The starting design is an antibody Fv that sits across a loop-rich face of the CBM20 domain of glucoamylase ARB_02327-1 from Arthroderma benhamiae. All structures and effects on binding described here come from a structure prediction model, with no laboratory measurement behind them.

Target: TALPTKNNVRFRLLATTQVGEDVFLVGSIPELGSWDVKKAVPLNADIYADNCHQWYVDIELPTAVAFEYKFIRKRGGEVVWEQDPNRKYTVPQTCGVSGAIKRDTWR

Starting design: VH: QVQLVQSGAEVKKPGASVKVSCKASGYTFTSYFLNWMRQAPGQGLEWMGWIIVKDGGTKYADKFQGRVTFTLDTSISTAYMELSRLRSDDTAVYYCARGGHRLHSPFGYWGQGTLVTVSS VL: DVVMTQSPLSLPVTLGQPASISCRSSQSVVSDFGVNYLHWYLQKPGQSPQLLIYKVSKRFSGVPDRFSGSGSGTDFTLKISRVEAEDVGVYYCMQNTYRPWTFGQGTKLEIK

A model of the two together, with the target as the first chain:
């Protein structure tokens, strides 16, 4: 079989946030909004707990494409970018197995 | 073991106020939204507003603005809802419910409810 | 305000048979970032509401896999693949994309 051109990726971010804050993923490829904050991908906090400040999102992305990304936090109208440098990733091409996890901690 | 335990049923006359308590246990009280709802007899659910337990910030549904106040006593992990100038159509079961860390989180844990009856 | 309309309002079901409950919103409940904040609750007789499904299709902890949710935008569906006696009660959909948070009027599920 041909190698897959897309794969599901879970971005998992450990970040301590205030109640009511939102976290987003933004990056260089169109699927991550091409660095446009208004097109950023929202993360879920439905498993955020006192002992594990976990944020995540599952998203299908093209394989074998190197891209850059950052996380941002929003509270009200205020946007806080993650500090430099940009994070880098290339989604693995995995024959017969789908899914990848990118594990990050807010810097 | 997340629990929300509410105060007991109340009977009030029109024009009075009622204050319902909601005592939280089994989680860090300050890490989540706390929401208040009510349910008139035989009727559906109505959202009244939230309180951000960490800083006391509140949002009230427009319908209740000016008559409802949410307060906290974080030393005993307890939230309060006070509804003033009661009318007969305020007769309902009042619920507290824990939201999540995010604004748009569902309500995963609910108190047992407090019946408030307003009658002359 | 976003009005949530459920159908049917009364749903008698034979044990072991499927059930389907519809929830329609007066406007899209899709957030600016593409998420539908649409949740389902069950209120069993004499009890407080309990969360079943959140964000359209995600089952809350401890909820059996016979419960499923689907839909987007303005039209949402809760399905029970095989109704059990413990499923009796009133089902509510709720949106919390736009304030005020609003509930549907409820669907009473009964065993016939």

Numbering runs sequentially along each chain, and antibody residues are marked VH or VL. In CDR-H3, VH His101 lies among target Thr17, Gln18, Val19, Tyr48 and Trp55, hydrogen bonding to Thr17 and to the backbone of Thr17, Gln18 and Gly20. Beside it, VH Arg102 forms a salt bridge with target Asp22. VH Phe33 and VH Ile52 cover target Val19, while VH Thr28 and VH Ser31 hydrogen bond to target Asp50. VL Phe33 rests on target Phe24 and Pro42, and VL Tyr54 and VL Lys55 hydrogen bond to target Asp46 and Asn44, respectively. This design is the first incumbent, the running best on which each candidate is built and against which it is judged.

The first candidate, VH Phe33Leu/VL Lys58Asn, reduces predicted binding. The phenylalanine covers target Val19 and Gly20, whereas the lysine only grazes target Asp46 and Tyr56. Leucine offers less surface, but the candidate has no reliable pose and the two mutations cannot be separated.

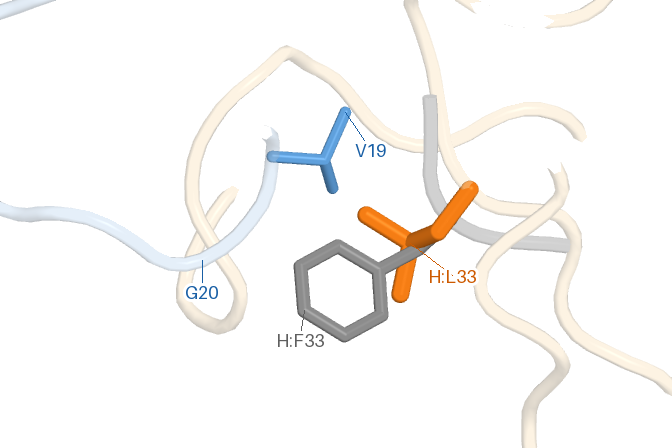
VH Phe33Leu beside target Val19 and Gly20, with the old side chain gray, the new one orange and target residues blue. Only one of the repeated predictions is pictured each time, with dashes for its possible hydrogen bonds; a bond that most other predictions lack is treated as absent in the text.

With VH Phe33Leu/VH Arg102Thr, predicted binding is also reduced. This removes both the ring over target Val19 and the charge paired with target Asp22. The pose is too uncertain to show what the replacements do.

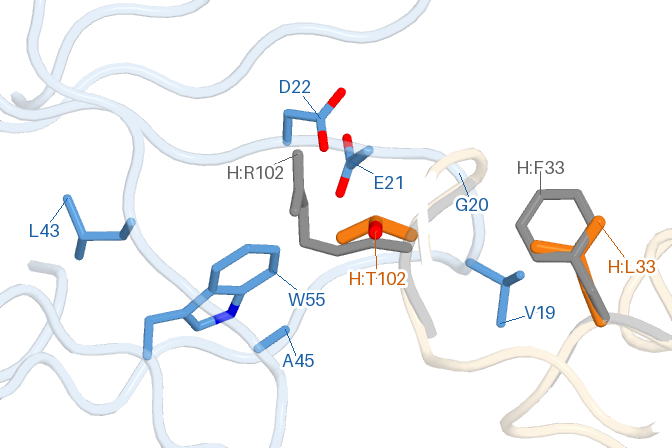
VH Arg102Thr and VH Phe33Leu with target Val19, Gly20, Asp22 and Trp55.

VH His101Gln/VH Leu103Tyr reduces predicted binding. Glutamine can hydrogen bond, but lacks the flat ring that histidine fits among target Val19, Tyr48 and Trp55. Tyrosine meanwhile adds bulk where leucine just brushes target Gly20. Either could explain why the complex has no well-defined pose.

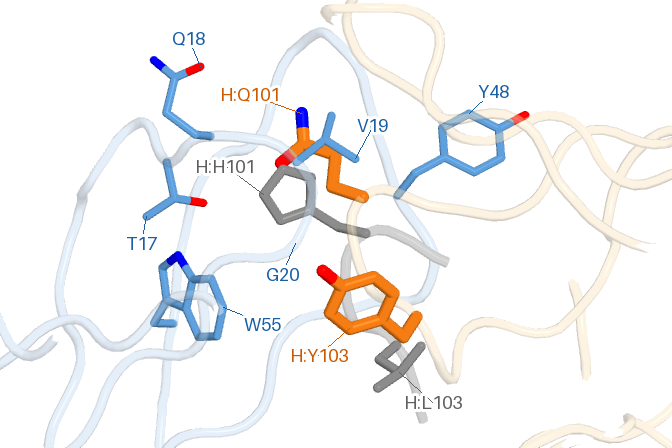
VH His101Gln and VH Leu103Tyr near target Thr17 to Gly20, Tyr48 and Trp55.

Predicted binding is reduced for VH Arg102Tyr/VL Tyr54Asn. The candidate gives up the salt bridge to target Asp22, along with a framework tyrosine that both leans on and hydrogen bonds to target Asp46. Its new contacts cannot be assigned with confidence.

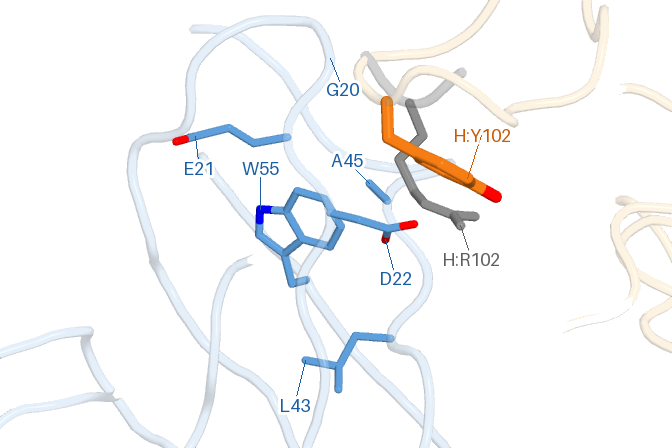
VH Arg102Tyr beside target Asp22, Ala45 and Trp55.

VL Phe60Val/VL Trp101Phe leaves predicted binding slightly reduced. Neither original residue touches the target consistently, and the new pose is uncertain, so the contacts do not explain this result.

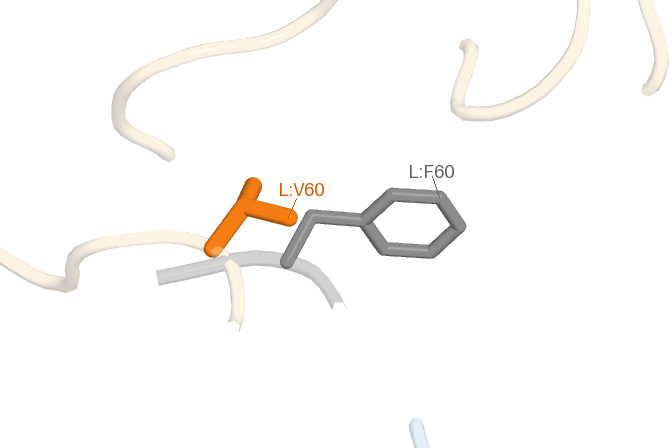
VL Phe60Val, with no target residue near enough to draw.

For VH Tyr32Ser/VH His101Asn, predicted binding is reduced. The tyrosine only skims target Val19 and Tyr48 to Asp50, whereas the histidine is closely engaged, and asparagine probably cannot reproduce its packing. With paired mutations and no dependable pose, that remains an inference.

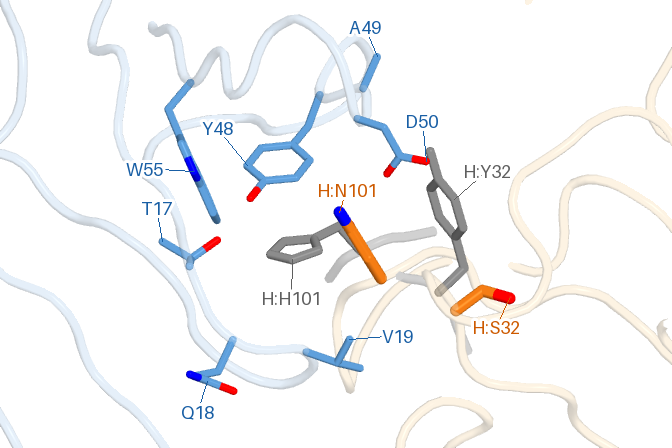
VH His101Asn and VH Tyr32Ser among target Thr17, Val19, Tyr48, Asp50 and Trp55.

VH Arg102Thr alone leaves predicted binding essentially unchanged. Threonine gives up the salt bridge but still lies against target Asp22 and Trp55. VH Tyr32 gains hydrogen bonds to the target backbone at Asp46 and Tyr48, while VH Thr28 loses its bonds to target Asp50. VH His101 picks up target Ala45 and loses its bond to the Thr17 backbone. The exchanges appear to balance, and the incumbent stays. This result also points to VH Phe33Leu as the liability in their earlier pairing.

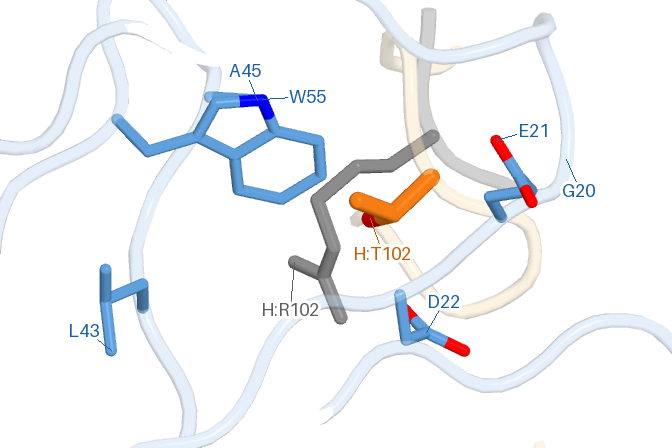
VH Arg102Thr beside target Asp22, Ala45 and Trp55.

VH Ile52Phe reduces predicted binding. Isoleucine sits against target Val19, and a longer, rigid ring may not fit the same space, although no trustworthy pose is available to confirm this.

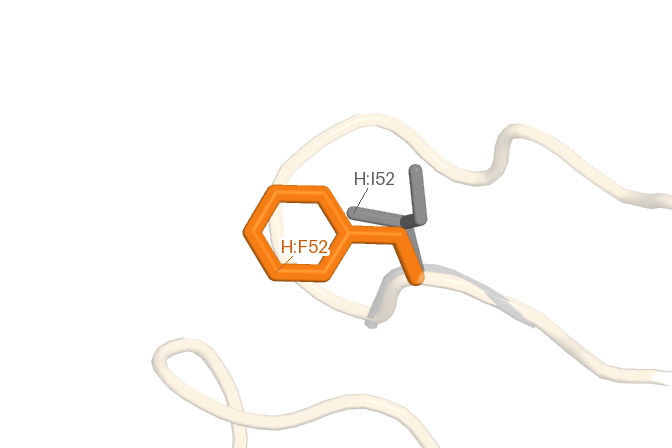
VH Ile52Phe, with the old binder laid onto the new pose and no target residue near enough to draw.

With VH Tyr32Ile/VH Gly100Ile, predicted binding is reduced and the pose becomes uncertain. The tyrosine makes only glancing contacts and the glycine no steady ones. A branched side chain immediately before VH His101 could crowd the loop or restrict its backbone.

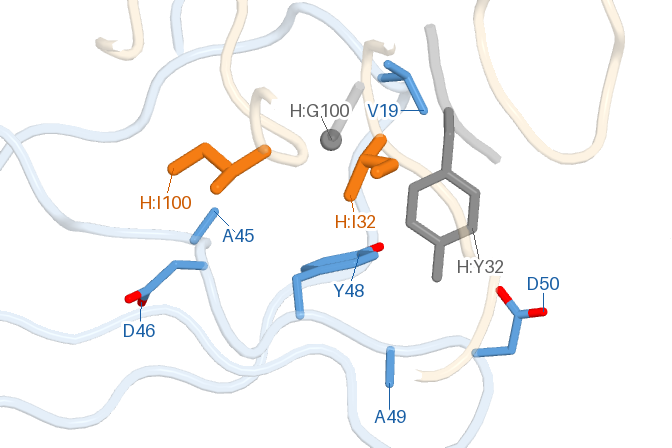
VH Tyr32Ile and VH Gly100Ile near target Val19, Ala45, Asp46 and Tyr48.

Predicted binding is reduced by VH Arg102Thr/VH His104Arg. Since the threonine alone is tolerated, suspicion falls on the new arginine. VH His104 has no persistent target contact and the candidate has no clear pose, so the mechanism is unknown.

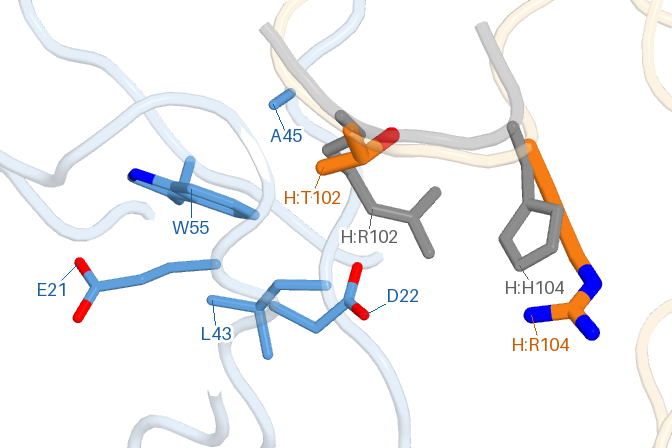
VH Arg102Thr and VH His104Arg with target Glu21, Asp22, Ala45 and Trp55.

VH Leu103Ser/VL Phe33Leu reduces predicted binding. Both mutations shed nonpolar surface, one at the fringe of target Gly20 and the other over target Phe24 and Pro42. Lost packing is a plausible cause, though the new arrangement is unresolved.

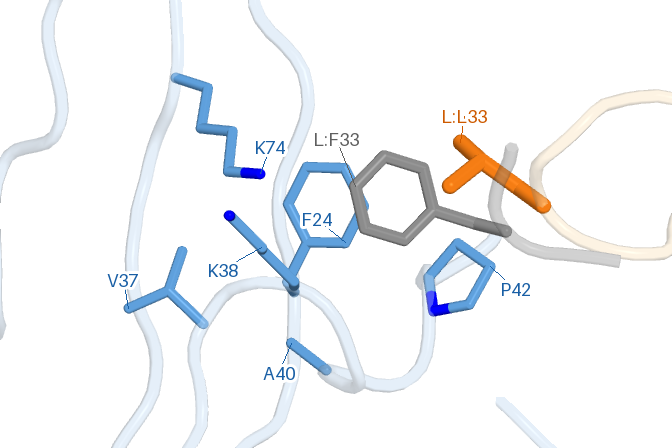
VL Phe33Leu near target Phe24, Val37, Pro42 and Lys74.

The single mutation VH Thr28Asn reduces predicted binding. Threonine holds target Asp50 through both backbone and side-chain hydrogen bonds. Asparagine is also polar, but its different reach may not suit this spot, and the model cannot place the candidate confidently.

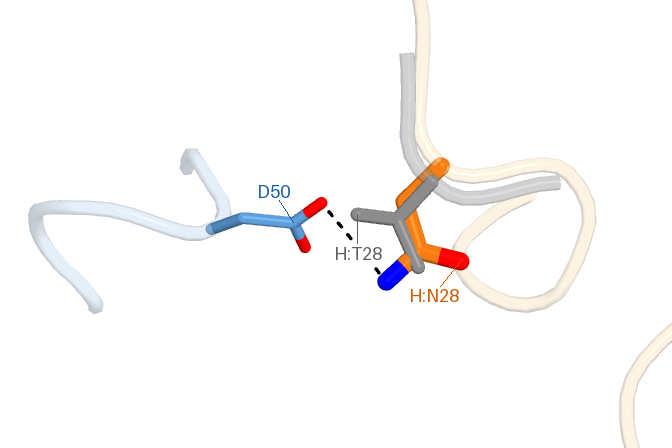
VH Thr28Asn beside target Asp50.

VH Thr28Lys likewise reduces predicted binding. A lysine near target Asp50 might be expected to form a salt bridge, yet no reliable pose emerges. Together, these substitutions suggest that the compact shape of threonine matters more here than complementary charge.

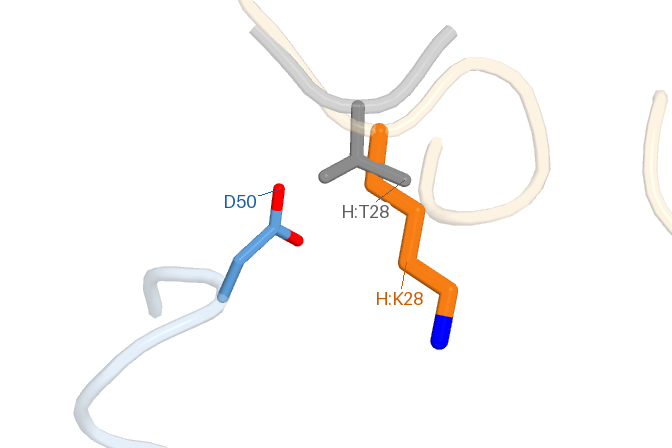
VH Thr28Lys beside target Asp50.

For VH Arg102Phe, predicted binding is reduced, with no settled pose. Losing the salt bridge to target Asp22 is an insufficient explanation, because threonine loses it too. More likely a bulky ring fits poorly between that carboxylate and target Trp55, which would also suit the earlier result with tyrosine.

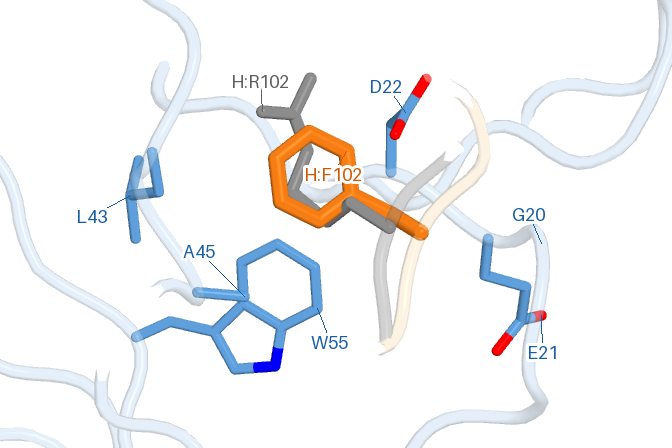
VH Arg102Phe beside target Asp22, Ala45 and Trp55.

VH Gly100Leu reduces predicted binding. The glycine has no steady contact to lose, and the leucine cannot be placed reliably. As with isoleucine, the loop may lack room for a side chain or need the backbone freedom of glycine.

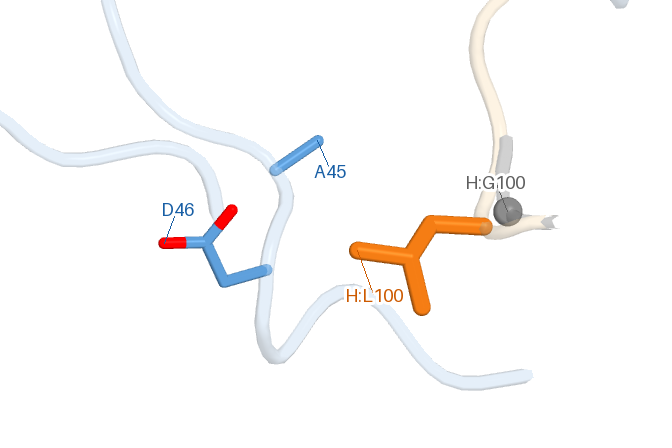
VH Gly100Leu near target Ala45 and Asp46.

With VH Arg102Thr/VH Gly108Lys, predicted binding is improved. Threonine again lies against target Asp22 and Trp55, and the lysine forms a salt bridge with target Asp46 from a position that had no steady contact. Because the threonine alone is neutral, the lysine is the likely source of the gain. Much of the earlier rearrangement recurs, including loss of the VH Thr28 bonds to target Asp50, and VL Phe33 now reaches target Val37. Both mutations pass into the new incumbent.

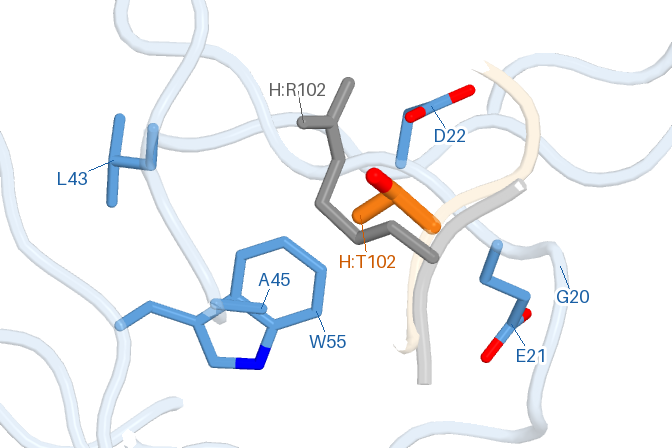
VH Arg102Thr with target Glu21, Asp22, Ala45 and Trp55.

VH Phe29Asn improves predicted binding by a large margin. The phenylalanine makes no lasting contact, whereas asparagine hydrogen bonds to the target backbone at Tyr48 and Asp50 and rests on Ala49. A small amide is well suited to the exposed peptide groups of a loop. The neighbouring contacts shift too: VH Thr30 gains hydrogen bonds to target Asp50 and VH Ser31 meets target Tyr48, while VH Thr28 leaves Asp50 and VH Tyr32 loses its bond to Tyr48. The gain probably reflects this reseating of CDR-H1 as well as the amide itself. The candidate becomes the incumbent.

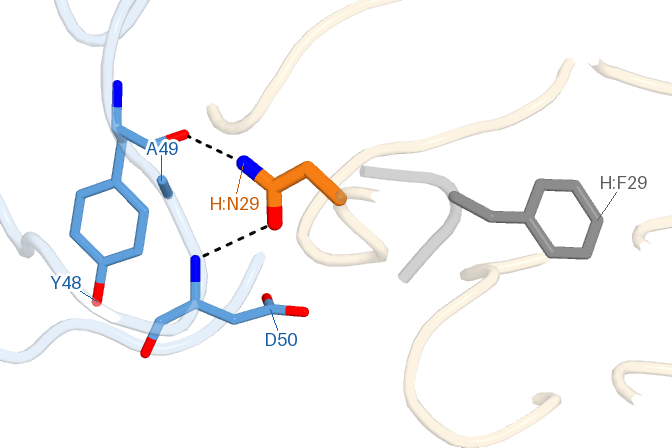
VH Phe29Asn beside target Tyr48, Ala49 and Asp50, with the old binder laid onto the new pose.

Predicted binding is slightly reduced by VH Asn29Asp/VH Lys108Tyr. Aspartate keeps the bond to the backbone of target Asp50, but loses the one to Tyr48 and brings a negative charge close to the Asp50 carboxylate. Tyrosine still touches target Asp46, without the salt bridge. Both changes look electrostatically unfavourable, perhaps cushioned by added contacts from VH Ser31 to target Asp50 and from VH His101 to target Thr17. Neither mutation is kept.

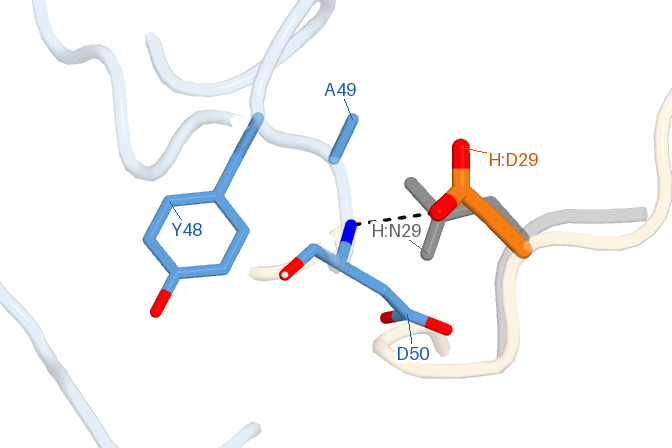
VH Asn29Asp beside target Tyr48, Ala49 and Asp50.

VH Phe33Leu/VH Leu103Phe improves predicted binding. VH Leu33 keeps target Val19 but lets go of Gly20, while VH Phe103 covers target Gly20, as its predecessor does in the incumbent, and extends to target Arg75. Elsewhere, VH Lys54 gains a salt bridge and VH Ser31 a backbone hydrogen bond with target Asp50, and VH Thr102 meets target Glu21. VH Phe33Leu appeared earlier in candidates that fared poorly, so its effect may depend on its partner or on the remodelled interface. Neither mutation can be credited alone, and both are carried forward.

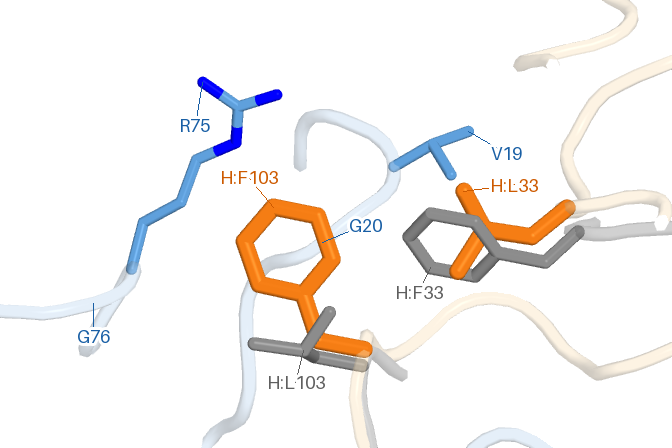
VH Leu103Phe and VH Phe33Leu with target Val19, Gly20, Arg75 and Gly76.

That candidate is the best design overall, with predicted binding greatly improved over the start. It carries VH Phe29Asn/VH Phe33Leu/VH Arg102Thr/VH Leu103Phe/VH Gly108Lys, and its interface is modelled with confidence.

Final design: VH: QVQLVQSGAEVKKPGASVKVSCKASGYTNTSYLLNWMRQAPGQGLEWMGWIIVKDGGTKYADKFQGRVTFTLDTSISTAYMELSRLRSDDTAVYYCARGGHTFHSPFKYWGQGTLVTVSS VL: DVVMTQSPLSLPVTLGQPASISCRSSQSVVSDFGVNYLHWYLQKPGQSPQLLIYKVSKRFSGVPDRFSGSGSGTDFTLKISRVEAEDVGVYYCMQNTYRPWTFGQGTKLEIK

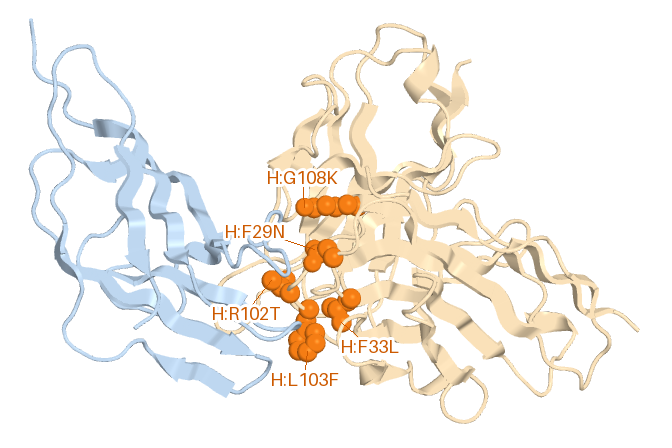
The final complex, with the target pale blue, the binder pale orange and side chains that differ from the start as orange spheres.

For this target, the predictions favor a binder centred on a histidine at VH 101, whose ring packs among target Val19, Ala45, Tyr48 and Trp55 while the residue hydrogen bonds to the loop from Thr17 to Gly20. Around it they favor nonpolar cover: aliphatic VH Leu33 and VH Ile52 on target Val19, accompanied by aromatic VH Phe103 on Gly20 and Arg75. VL Phe33 lies over target Phe24, Val37, Ile72, Lys74 and Val79, and VL Val35 sits on target Pro42.

The polar edges call for well-placed partners. A neutral amide at VH 29 meets the target backbone at Tyr48 and Asp50, with VH Thr30, VH Ser31 and VH Lys54 gathered around Asp50. VH Lys108 pairs with target Asp46 and VL Asp32 with target Lys74, whereas small, polar VH Thr102 is enough for target Asp22. The predictions argue against aromatic rings at VH 52 or VH 102, bulky replacements for VH Gly100, and asparagine or lysine at VH 28. On the weaker evidence of paired mutations, they also discourage arginine at VH 104, an acid at VH 29, and exchanging VH His101 for an amide.